# Fitting a helical minibinder to a DUF6265 protein

The target is a DUF6265 domain-containing protein from Sphingomicrobium. Its binding site is a surface of β-strands and neighbouring loops, which an 88-residue minibinder meets mainly through its first two helices.

Target sequence: MLAPILALFLFAAHPGHDGGLEEVPTQTALEHAAWMEGRWVGTGMGGDVEEVWSPAQGGQMVGHLTYARDGKVIFYELMLLRPSEGALEMLVKHFDGDFTAWEEKDEWIRFAPETTDPGVLLFKGLTIFHDAGRMDATVRMKQADGSVKDVLFQLERAE

Starting binder: MVELDEDPEDVIAFLTGVAFIAARNGRVSRSELRALRHLVRAARNIEFTEEEAEALKKTREAFREYKETGSESALDKAIEALEEVAEE

Predicted starting complex, target first:
């Protein structure tokens, strides 16, 4: 288990507070995330990332992520992106390469909503910018020594 | 176009961190969020206009002051510097 991943779990559980921006209507918030549909490939934490998102259906988007290093899958994610508190929330469950789940069956990691805008999705502990098929996602992770580190994932649409 | 002597990855991490802090504190407009997105694009492509490079420099200086002092007026200055490149 990588220490930065463990630190993410501890930090991302931060309660949300309205940042003073107007709430985003539910359909508008999902439309601000519509660009995520498709397959994305890139890097982060010294490894390779692949992320795939389905189009919005049933009022949310569903995605999955594979993180690999040196040609070996280290972990998978199943992700939900859906309206919450006037913006969007991101929910995540993790699995080891052997498919053993990290979270209990009724638990998950939650990135609570802040706001959305065209090409911008802001959450507590996660920021995502998009432009022209390139996505930069920054995850705020608390390290074992108590310090905070922002980890950048850079992805491009793969078709 | 203006070259910066920082890694684009470091600039992008800085800009996304500013967005996170500003949004949490209720101190960023939607036009400023769009300006941040444009600066992230510029950093990724190493293609800064003079105006974008100046805005980034001002934002960094003010945000450093905020980090050192906790001053809310310094955070306001960091965010206001973005208005110079904001687009609708």

All structures and effects described here are computed predictions, and real binding may differ. Each mutant is compared with its parent, the best design so far, and its mutations are carried forward only if it becomes the new parent. Mutations are always in the binder, and target residues are identified as such.

## 1. Positions 28, 33 and 36

The mutations are valine 28 to leucine in a loop, with leucine 33 to isoleucine and leucine 36 to lysine in helix 2. Val28 and Leu33 graze the target, including its Leu21, while Leu36 rests on target Phe129.

Predicted affinity decreases, and no reliable bound structure emerges. A charge beside the aromatic ring is a plausible cause, but the three effects cannot be separated.

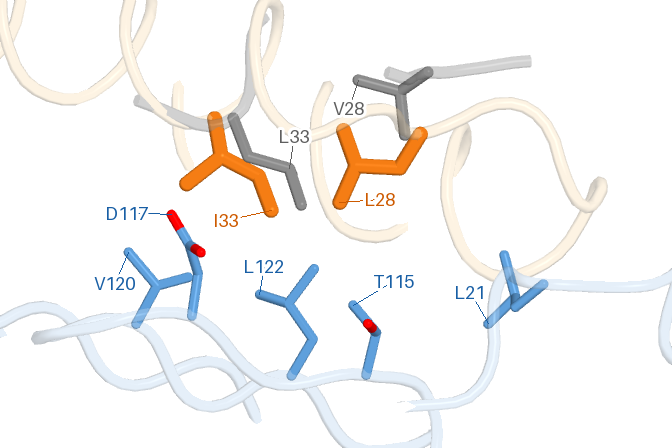
Leucine 33 to isoleucine and valine 28 to leucine, with old side chains gray, new ones orange, and target residues, including Leu21, Val120 and Leu122, blue. These views use one predicted model apiece and draw its polar contacts as dashes; the description keeps to bonds found in a majority of the models.

## 2. Position 44

Arginine 44 to asparagine replaces a helix 2 residue that lies against target Arg134 and forms a salt bridge with target Asp136.

Predicted binding is essentially unchanged. The bridge may be dispensable, although the mutant's placement is too uncertain to interpret.

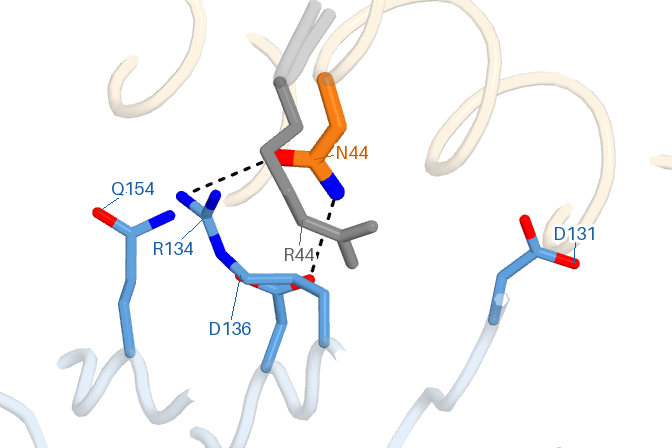
Arginine 44 to asparagine, with target Arg134 and Asp136.

## 3. Position 17

Glycine 17 to serine adds a side chain where helix 1 just reaches target Asp150.

Predicted affinity increases, making this the parent. Ser17 hydrogen-bonds to that aspartate, which probably explains the gain: a small hydroxyl donor suits a nearby carboxylate.

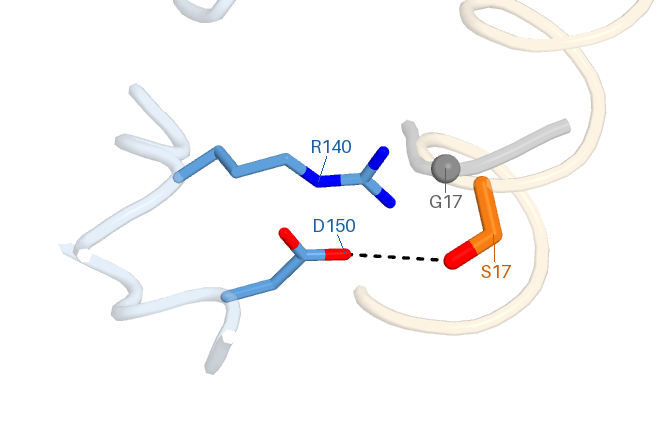
Glycine 17 to serine, with target Arg140 and Asp150.

## 4. Positions 21 and 24

Helix 1 receives isoleucine 21 to aspartate and arginine 24 to glutamate. Ile21 has no lasting contact, and Arg24 sits near the likewise positive target Arg140.

The pair is predicted to stabilize the complex and is kept. Both acids form salt bridges with target Arg140, apparently turning repulsion into attraction, though their separate contributions are unknown.

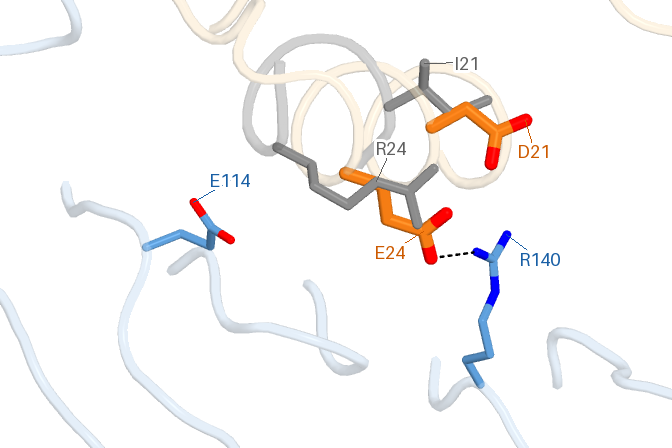
Isoleucine 21 to aspartate and arginine 24 to glutamate, with target Glu114 and Arg140.

## 5. Position 44

Arginine 44 to glutamate reverses the charge of a residue that pairs with target Asp136 but also lies close to target Arg134.

Predicted affinity is much lower, and the binder cannot be placed reliably. Since neutral asparagine is tolerated, repulsion from target Asp136 is a likelier cause than loss of the bridge alone.

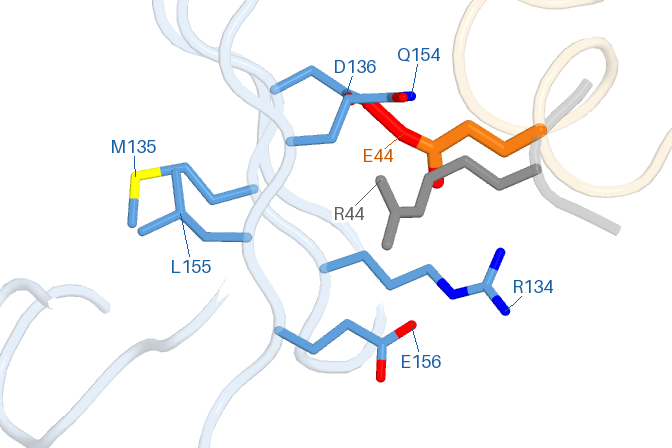
Arginine 44 to glutamate, with target Arg134, Asp136 and Glu156.

## 6. Position 20

Phenylalanine 20 to tyrosine adds a hydroxyl to a helix 1 ring nestled against target Gly125, Leu126, Thr127, Thr138, Arg140 and Asp150.

The predicted effect is negative. Tyr20 hydrogen-bonds to the backbone of both target threonines, but this may not repay the cost of fitting a larger side chain and stripping water from its hydroxyl.

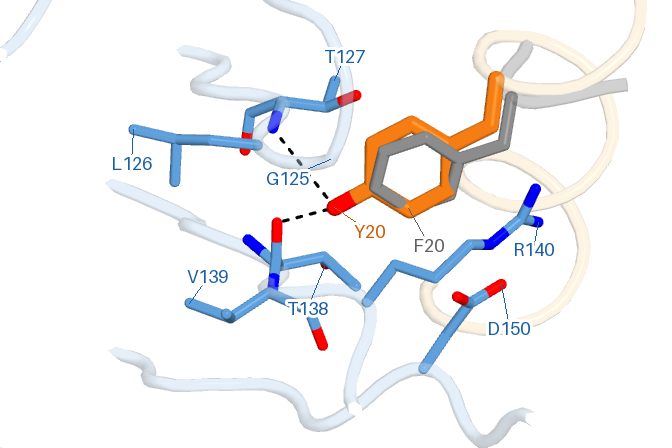
Phenylalanine 20 to tyrosine, with target Thr127, Thr138 and Arg140.

## 7. Position 41

Arginine 41 to valine replaces a helix 2 residue that forms a salt bridge with target Asp131.

Predicted affinity holds about level. Valine still touches the aspartate without pairing charges, suggesting that this bridge adds little net stability.

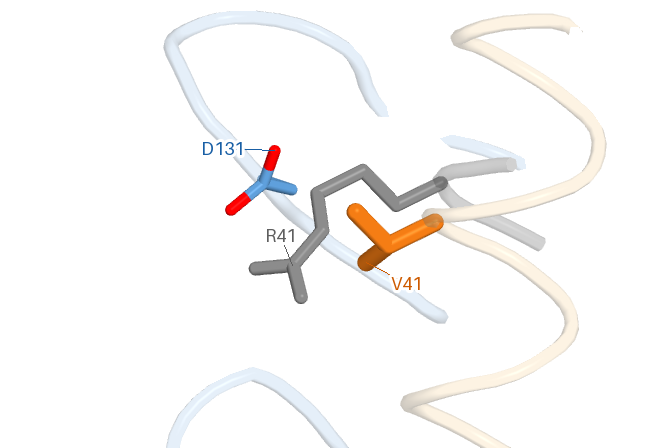
Arginine 41 to valine, with target Asp131.

## 8. Position 30

The mutation is arginine 30 to glutamine, in helix 2. On the target, the arginine touches Leu21, hydrogen-bonds to Thr115 and the Thr116 backbone, and pairs with Asp117.

Predicted binding is reduced. Glutamine keeps the hydrogen bonds but loses the salt bridge, so the positive charge seems to matter.

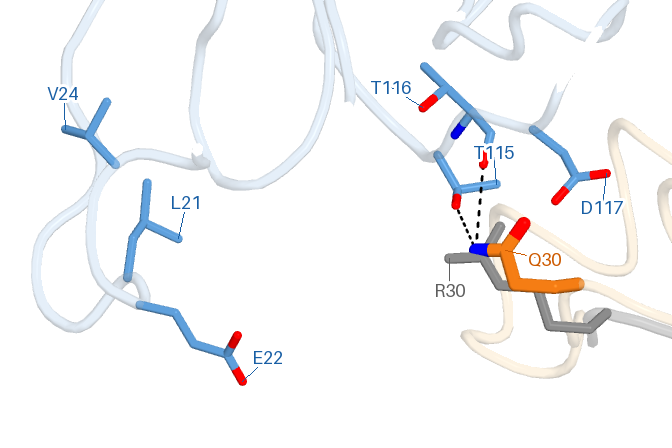
Arginine 30 to glutamine, with target Thr115, Thr116 and Asp117.

## 9. Positions 23, 36 and 37

Alanine 23 to glycine in helix 1 joins leucine 36 to phenylalanine and arginine 37 to tyrosine in helix 2. Ala23 touches target Glu114, and Leu36 target Phe129. Arg37 lies over target Gly119 and Val120 and hydrogen-bonds to the backbone of target Pro118.

Predicted affinity decreases sharply. Tyr37 trades the backbone bond for one to target Asp131, which loses its bridge to binder Arg41, while Phe36 stays on target Phe129. Two new rings may crowd this patch, but neither is tested alone.

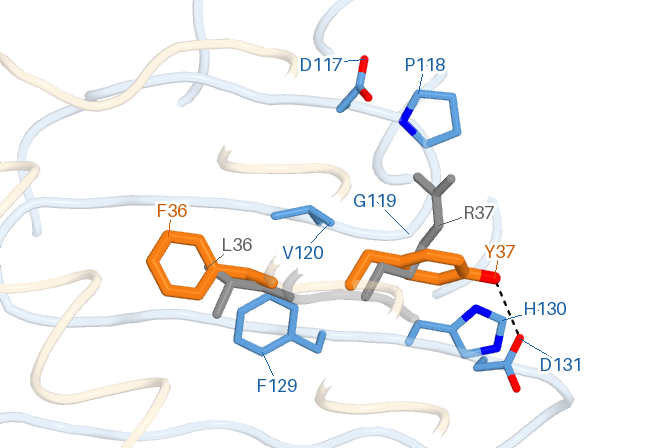
Leucine 36 to phenylalanine and arginine 37 to tyrosine, with target Val120, Phe129 and Asp131.

## 10. Positions 9 and 34

Glutamate 9 to isoleucine in helix 1 accompanies arginine 34 to lysine in helix 2. Glu9 leans on target Leu152, and Arg34 brushes target Asp117.

Together they are predicted to destabilize the complex. Both replacements keep the same partners, so the contacts offer no clear explanation.

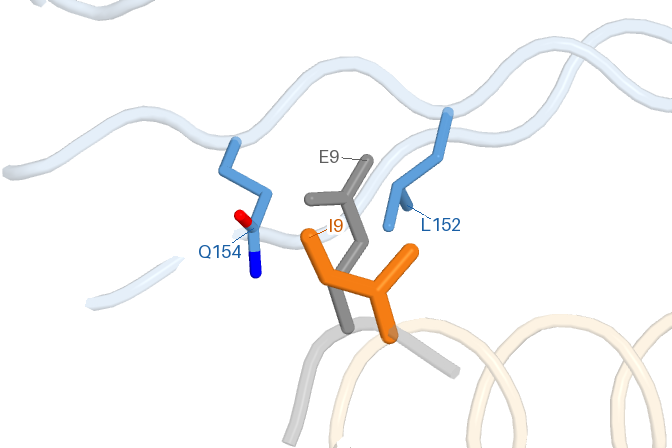
Glutamate 9 to isoleucine, with target Leu152 and Gln154.

## 11. Position 20

Phenylalanine 20 to leucine puts an aliphatic group in place of the ring lying between target Gly125, Thr138 and their neighbours.

Predicted binding is improved, and the mutant becomes the parent. Leu20 keeps the ring's partners except target Thr138, and binder Thr16 regains contact with target Phe129. Together with the tyrosine result, this suggests that a smaller nonpolar side chain fits more comfortably.

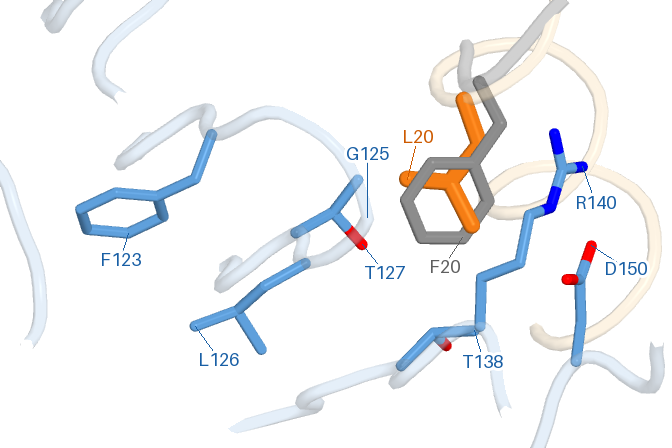
Phenylalanine 20 to leucine, with target Gly125, Leu126, Thr127 and Arg140.

## 12. Positions 13, 20 and 63

This mutant combines alanine 13 to threonine and leucine 20 to methionine in helix 1 with phenylalanine 63 to tyrosine in helix 3. Ala13 skims target Leu152, Leu20 occupies the patch around target Leu126, and Phe63 has no persistent contact.

Predicted affinity is higher, and all three are kept. Thr13 meets target Asp150, Met20 reaches target Thr138, and Tyr63 lightly touches target Arg140. Methionine's flexibility and threonine's added bulk may improve the fit, but the credit cannot be divided.

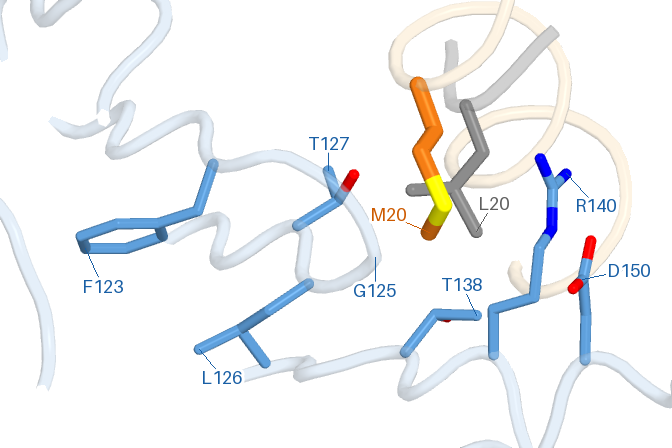
Leucine 20 to methionine, with target Leu126, Thr138 and Arg140.

## 13. Positions 16, 37 and 45

The mutations are threonine 16 to alanine in helix 1, with arginine 37 to leucine and asparagine 45 to arginine in helix 2. Thr16 hydrogen-bonds to target Thr138, and Asn45 to target Arg134. In this parent, Arg37 pairs with target Asp131 and covers target Gly119, Val120 and Phe129.

The predicted effect is positive, giving a new parent despite the loss of those polar bonds. Ala16 sits against target Thr127 and Thr138, Leu37 retains the nonpolar contacts, and Arg45 finds no stable partner. Hydrophobic packing may matter more here than polar bonding, though no mutation is isolated.

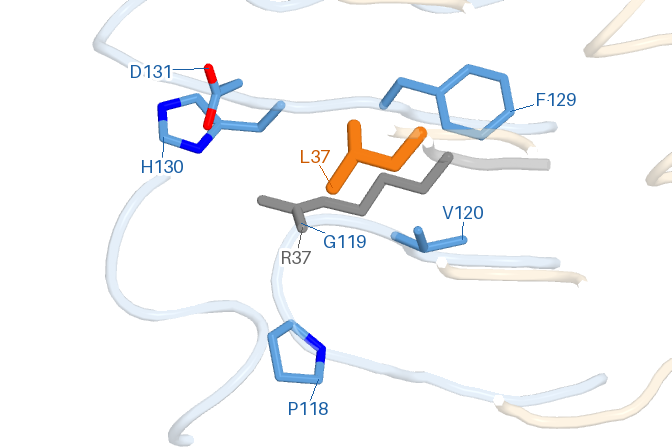
Arginine 37 to leucine, with target Gly119, Val120 and Phe129.

## 14. Positions 23, 28 and 73

Alanine 23 to glycine comes with valine 28 to isoleucine and, in helix 4, serine 73 to glutamate. Ala23 contacts target Glu114, Val28 contacts target Leu21, and Ser73 has no regular target partner.

Predicted binding is about the same. Gly23 loosens its contact, Ile28 keeps valine's partner, and Glu73 remains unengaged. The effects may be small or may cancel.

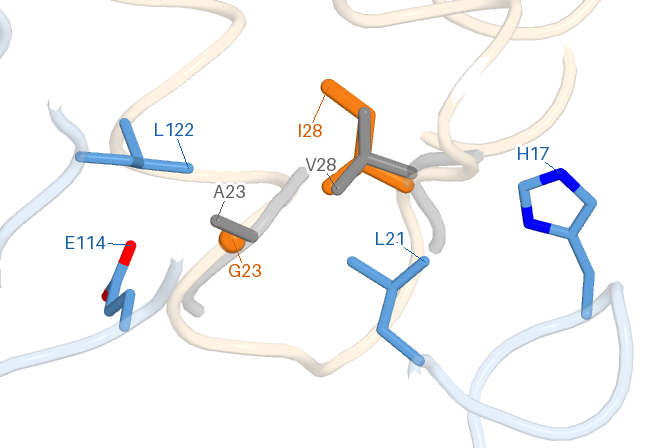
Alanine 23 to glycine and valine 28 to isoleucine, with target Leu21, Glu114 and Leu122.

## 15. Position 23

Alanine 23 to glycine alone removes the methyl group beside target Glu114.

The predicted effect is neutral. Gly23 only grazes target Glu114 and Leu122, so the methyl appears dispensable. This points toward the aromatic substitutions as the trouble in mutant 9, although that parent differs.

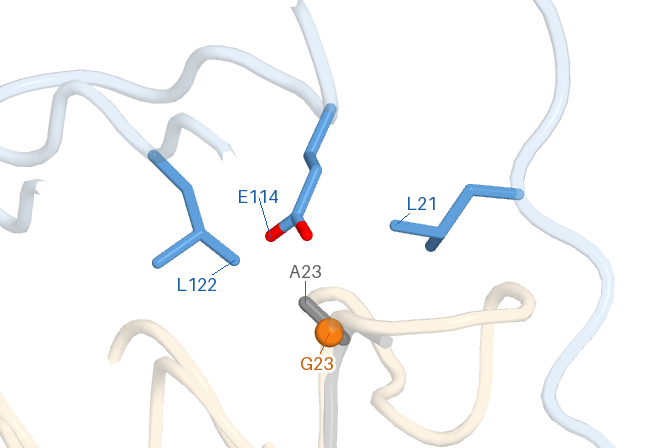
Alanine 23 to glycine, with target Leu21, Glu114 and Leu122.

## 16. Position 29

Serine 29 to glycine alters a loop residue with no sustained target contact.

Predicted affinity scarcely moves, probably because glycine does not engage the target either.

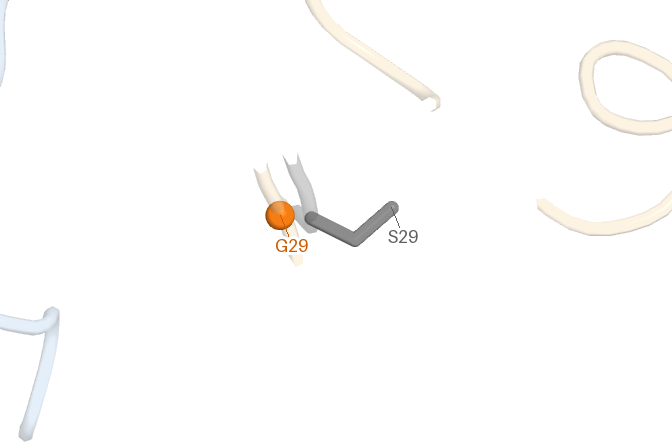
Serine 29 to glycine, with no target residue near enough to draw.

## What the target wants from a binder

Mutant 13 is the best design, with a confidently modelled interface and much higher predicted affinity than the start. Its new residues are Thr13, Ala16, Ser17, Met20, Asp21, Glu24, Leu37, Arg45 and Tyr63.

Final binder: MVELDEDPEDVITFLASVAMDAAENGRVSRSELRALLHLVRAARRIEFTEEEAEALKKTREAYREYKETGSESALDKAIEALEEVAEE

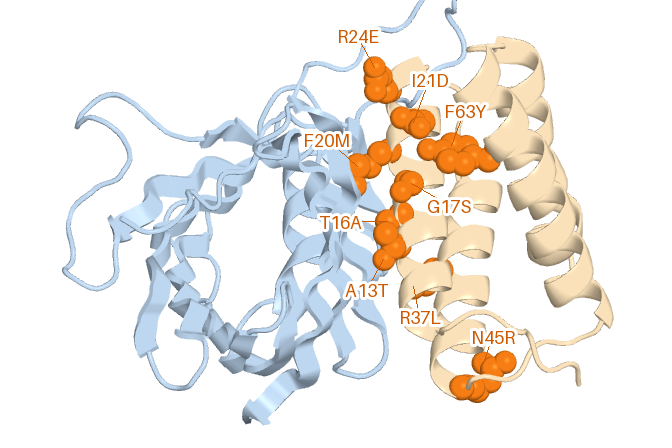
The final complex, with the target pale blue, the binder pale orange, and side chains that differ from the start as orange spheres.

The predictions favor an aliphatic centre: leucine or methionine at binder position 20, with Leu36, Leu37 and Val40 gathered on target Phe129. Around it they favor matched polar partners: a small hydrogen-bond donor at 17 for target Asp150, acidic character at 21 and 24 near target Arg140, and arginine at 30 for target Asp117. Binder positions 23, 29 and 41 tolerate the changes tried.

The predictions disfavor an acid at 44, tyrosine at 20 and loss of the charge at 30. Lysine at 36 and paired aromatics at 36 and 37 also look unfavorable, though that evidence comes only from combined mutations.